# Shaping a nanobody against a Kordiimonas MPN protein

On its target, a Mov34/MPN/PAD-1 family protein from Kordiimonas, this nanobody covers a patch of helix, strand and loop, where hydrophobic side chains lie among charged ones.

Target: MARVTIASGLIERLEEHARLWLPKEGCGLLLGNLRGPVTEVVDIAFSGNVTAQDPRKTFEIDPSLIIRLQKEARAGGLQIVGVWHSHPSGVAEPSETDKARSEVAGWVWIITGIQADICTTNAFLVSENDPHSFLPLSDI

Starting nanobody: QVQLQESGGGLVQAGGSLRLSCAASGNISVRNFMGWYRQAPGKEREFVAAILSGGSTYYADSVKGRFTISRDNAKNTVYLQMNSLKPEDTAVYYCASGYFLYWGQGTQVTVSS

All structures and binding outcomes here are computed, not measured. Numbering runs sequentially along each chain, without an antibody scheme. Each design changes the binder and is compared with the best design so far.

## 1. L to Q at position 101

The binder's L101, in CDR3, packs against target V104 and W107. Does Q weaken or strengthen predicted binding?

Result: It strengthens it, and Q101 is kept. Glutamine touches the same residues, while a salt bridge and a hydrogen bond disappear elsewhere, so the contacts don't explain the gain.

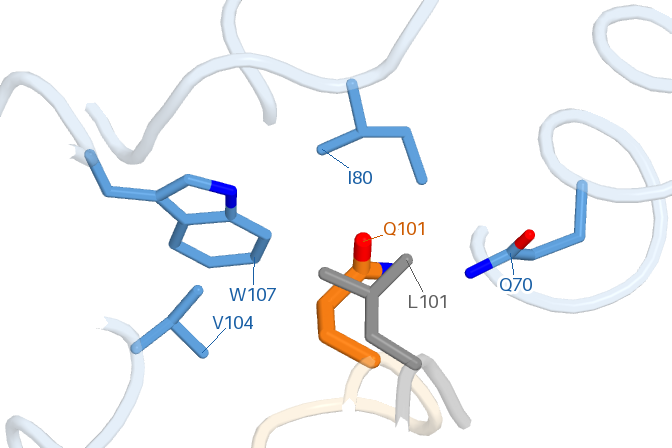
L to Q at position 101 near target V104 and W107, with the old side chain gray, the new one orange and target residues blue. The close-ups each come from a single predicted structure, whose polar contacts are dashed; the text goes by what most predictions agree on, which may be fewer bonds.

## 2. Y to F at position 99

Y99, in CDR3, sits against target I61, I66, V83 and W107. Does removing its hydroxyl reduce predicted affinity?

Result: Yes, it seems to fall, so Y99 stays. F99 loses touch with target V83, perhaps filling this hydrophobic pocket less fully.

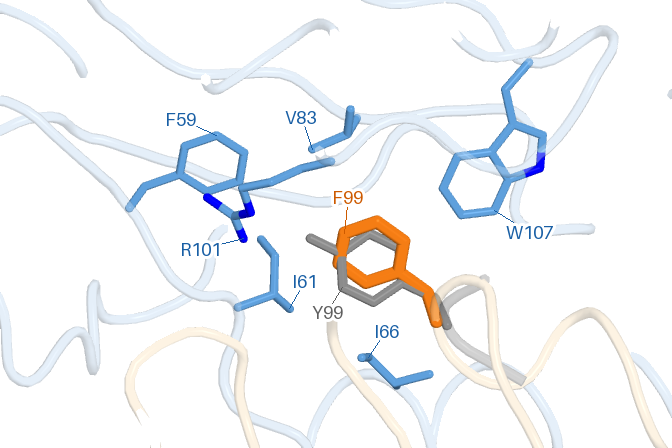
Y to F at position 99, with target I61, I66, V83 and W107.

## 3. V to I at position 30, F to L at 33, Y to F at 99

In CDR1, V30 has no steady contact and F33 packs on target P63 and I66. Y99 occupies the pocket. Suppose all three change: what happens?

Result: Binding would likely improve greatly, and all three carry forward. I30 still has no steady partner, L33 only grazes the target, and F99 meets target I66, V83, W107 and W109. Since F99 alone fared worse, the gain appears to need one or both CDR1 changes. A smaller residue at 33 may let CDR3 settle better.

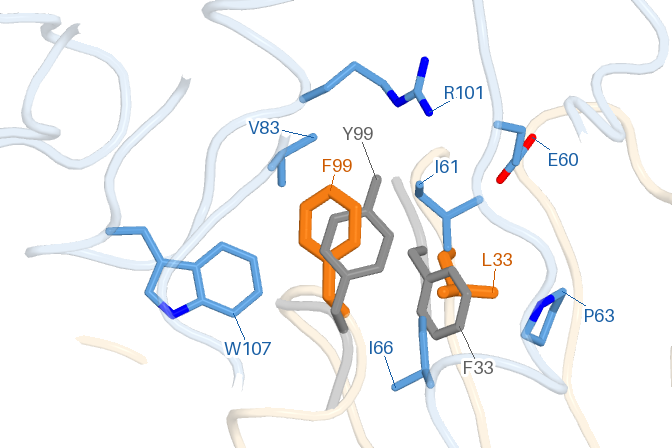
Y to F at position 99 and F to L at 33, with target P63, I66, V83 and W107.

## 4. F to V at position 99

F99 now lies against target I66, V83, W107 and W109. Does valine enhance binding?

Result: No, predicted binding drops sharply. V99 retains only target I66 and W107, and is probably too short to fill the pocket.

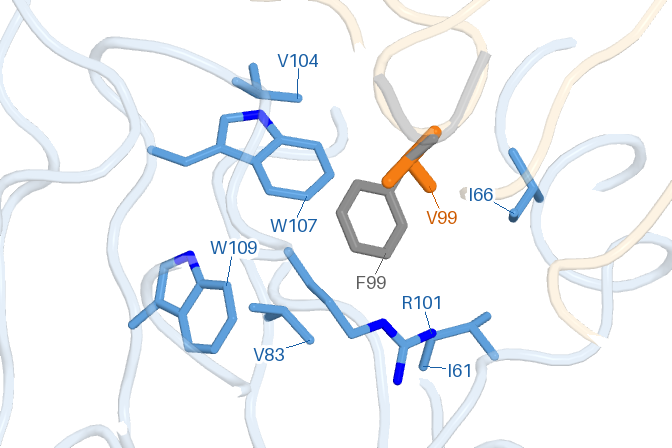
F to V at position 99, with target I66, V83, W107 and W109.

## 5. N to K at position 32, S to Q at 53, G to K at 98

N32 in CDR1 hydrogen-bonds to target A100 and E103, and S53 in CDR2 to target E60. G98 in CDR3 brushes target E103 and V104. Does this variant bind less well than the best design so far?

Result: Yes, far less well in the prediction, which finds no reliable docking. Longer side chains may disrupt close hydrogen bonds or crowd the interface, but no single change can be blamed.

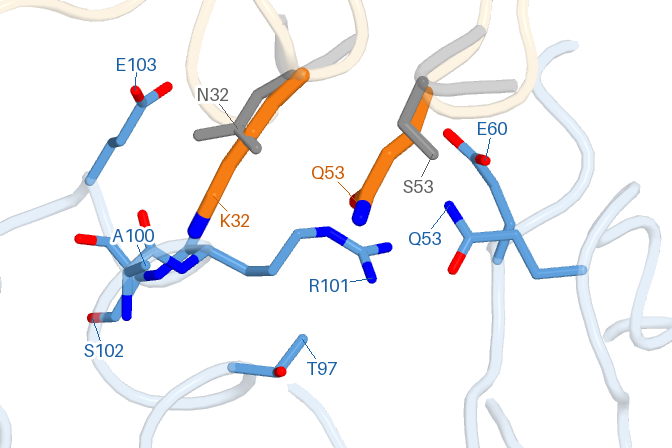
N to K at position 32 and S to Q at 53, laid onto the earlier pose near target E60, A100 and E103.

## 6. G to W at position 98

G98 has no side chain and only skims target E103 and V104. Does tryptophan weaken or strengthen predicted binding?

Result: It weakens it greatly, leaving no trustworthy pose. There may be no room here, or the loop may need glycine's flexibility.

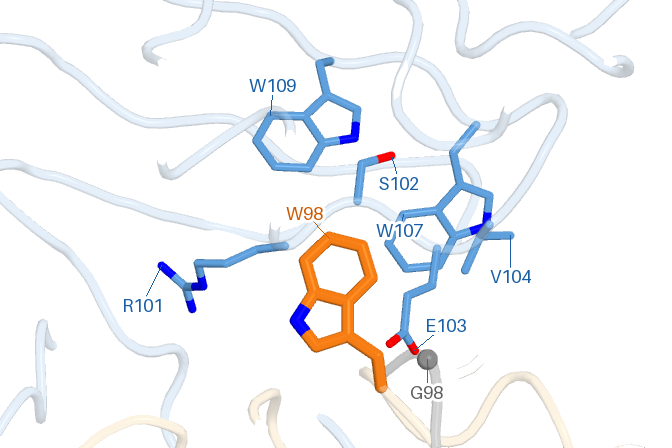
G to W at position 98, with target E103, V104 and W107.

## 7. S to R at position 29, Y to W at 58, F to E at 99

The backbone of S29 hydrogen-bonds to target E103, Y58 rests on target P63, and F99 fills the pocket. Do these changes reduce predicted affinity?

Result: Yes, it seems to decrease. R29 meets target A100 and H132, W58 stays on P63, and E99 loses V83 and W109. Putting a charge among hydrophobic residues is a plausible cost, though not isolated here.

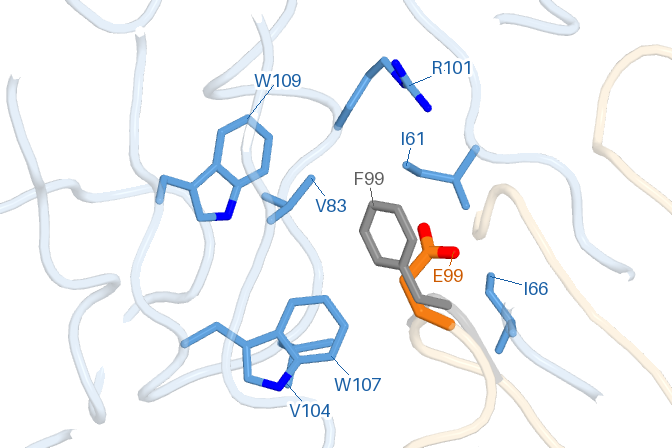
F to E at position 99, with target I66, V83, W107 and W109.

## 8. S to R at position 53, S to A at 56, F to W at 99

In CDR2, S53 hydrogen-bonds to target E60 and S56 grazes target A52. F99 sits in the pocket. What would these replacements do?

Result: Binding would probably weaken a lot. R53 trades the E60 bonds for contact with target R101, a like charge, and A56 has no steady contact. W99 reaches further, to target F59, I61 and R101, but extra contacts need not mean a better fit. Any of the three could be responsible.

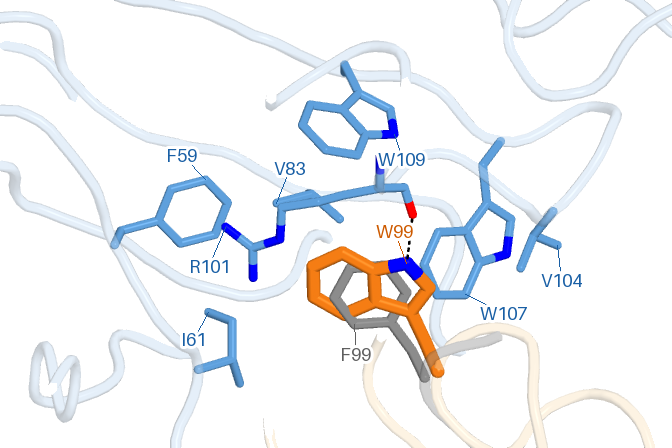
F to W at position 99, with target F59, I61, R101 and W107.

## 9. I to M at position 28

I28, in CDR1, packs against target E103. Does methionine enhance binding?

Result: No, predicted binding is about the same, so I28 stays. M28 has no steady contact and neighbouring backbone hydrogen bonds vanish, suggesting this edge contributes little.

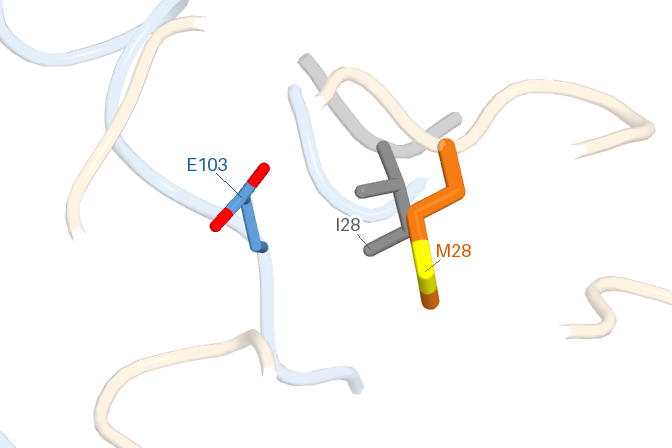
I to M at position 28, beside target E103.

## 10. L to R at position 52, S to I at 56, Y to M at 102

L52 in CDR2 packs on target E60 and P63, and S56 grazes target A52. Y102 in CDR3 touches target V104 and hydrogen-bonds to the A105 backbone. Does this variant bind less well?

Result: No, it is predicted to bind about as well, and isn't kept. R52 forms a salt bridge with target E60, I56 has no steady partner, and M102 shifts to target E103. The lost A105 bond and lost contacts at binder N32 may offset the bridge.

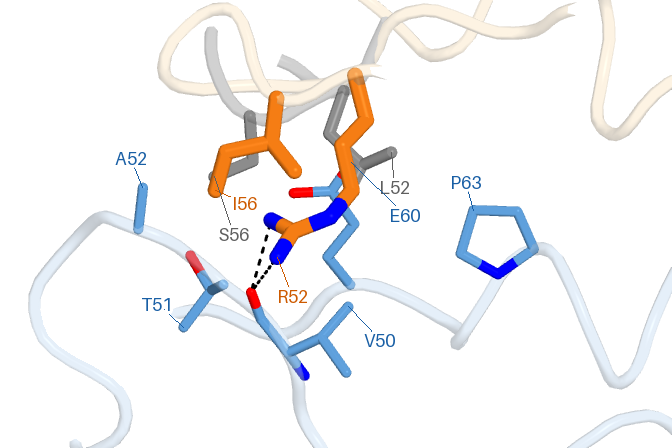
L to R at position 52 and S to I at 56, with target V50, A52, E60 and P63.

## 11. Y to R at position 58

Y58, beside the binder's other CDR2 contacts, rests on target P63. Does arginine weaken or strengthen predicted binding?

Result: It strengthens it, and R58 carries forward. Arginine only brushes target V50 and P63, while binder L33 now packs on P63. Its charge may suit the acidic neighbourhood of target E60 and D62, though no salt bridge appears.

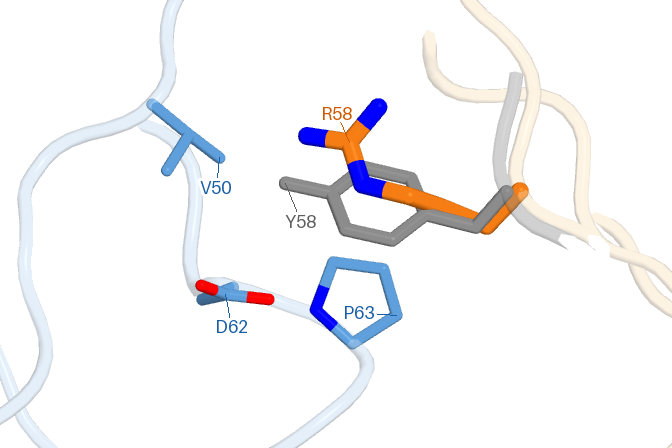
Y to R at position 58, with target V50, D62 and P63.

## 12. I to F at position 28

I28 now only grazes target E103. Does phenylalanine reduce predicted affinity?

Result: No, it seems steady, and I28 remains. F28 packs on target E103, which also gains hydrogen bonds from binder S97 and G98, to no evident benefit.

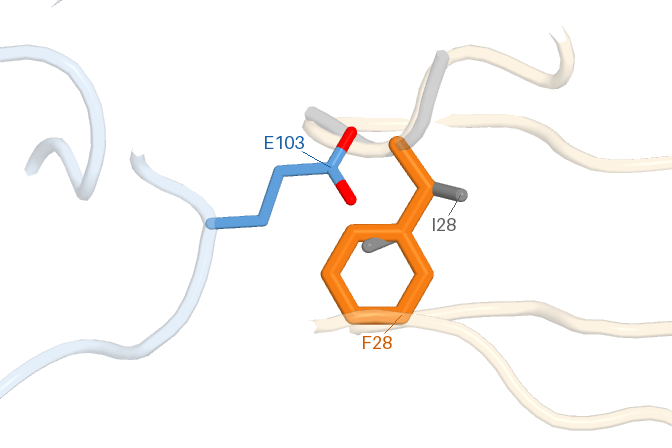
I to F at position 28, beside target E103.

## 13. I to V at position 28

Suppose I28, still lightly touching target E103, is shortened to valine. What happens to binding?

Result: Probably little change, so I28 stays. V28 makes the same glancing contact, consistent with a tolerant position.

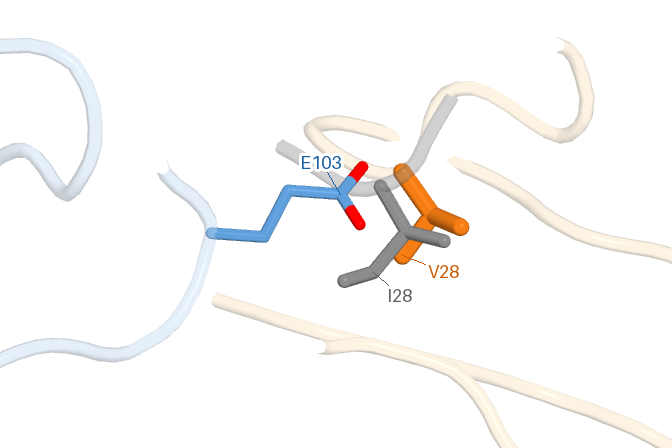
I to V at position 28, beside target E103.

## 14. S to N at position 53, G to L at 98, F to L at 99

S53 bonds to target E60, G98 skims target E103 and V104, and F99 holds the pocket. Does this combination enhance binding?

Result: No, predicted binding falls steeply, with no convincing pose. Losing G98 is a suspect, given design 6, but the other changes may contribute.

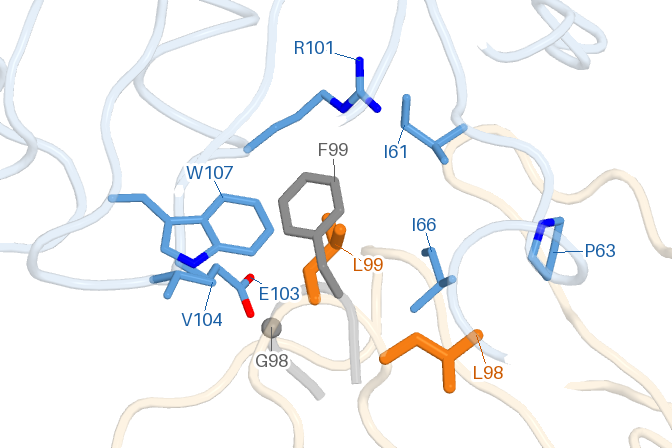
F to L at position 99 and G to L at 98, with target I66, E103, V104 and W107.

## 15. F to Y at position 99

F99 contacts target I66, V83, W107 and W109. With tyrosine restored, does the variant bind less well?

Result: No, about as well by prediction, and F99 stays. Y99 swaps target W109 for I61. Tyrosine's advantage in design 2 apparently depends on the surrounding sequence.

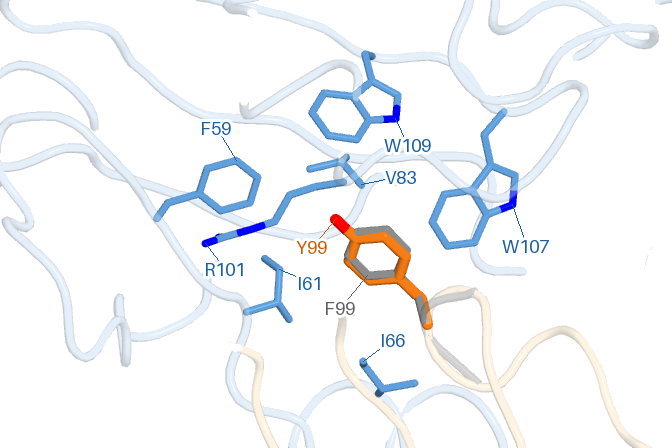
F to Y at position 99, with target I61, V83, W107 and W109.

## What this target wants

Design 11 is the best overall, predicted to bind far better than the start. It carries I30, L33, R58, F99 and Q101.

Final nanobody: QVQLQESGGGLVQAGGSLRLSCAASGNISIRNLMGWYRQAPGKEREFVAAILSGGSTRYADSVKGRFTISRDNAKNTVYLQMNSLKPEDTAVYYCASGFFQYWGQGTQVTVSS

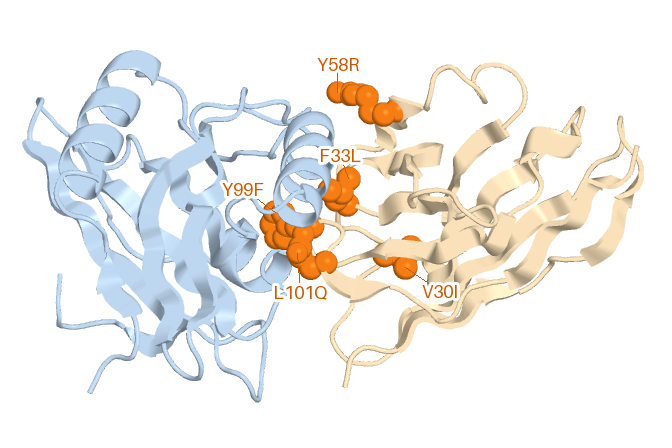
The final complex, with the target pale blue, the binder pale orange and changed side chains as orange spheres.

The predictions favor a hydrophobic centre: F or Y at binder position 99 against target I66, V83 and W107, with binder F100 and F47 covering the target helix around I67. Around it, they favor keeping the short polar N32 and S53, which bond to target E103 and E60, although neither was changed alone. They also favor Q at 101, R at 58, and I30 with L33, while position 28 accepts varied hydrophobic residues.

They argue against shrinking 99 to valine and, less directly, against a charge there. Above all, avoid bulk at 98: every design replacing that glycine loses its predicted pose.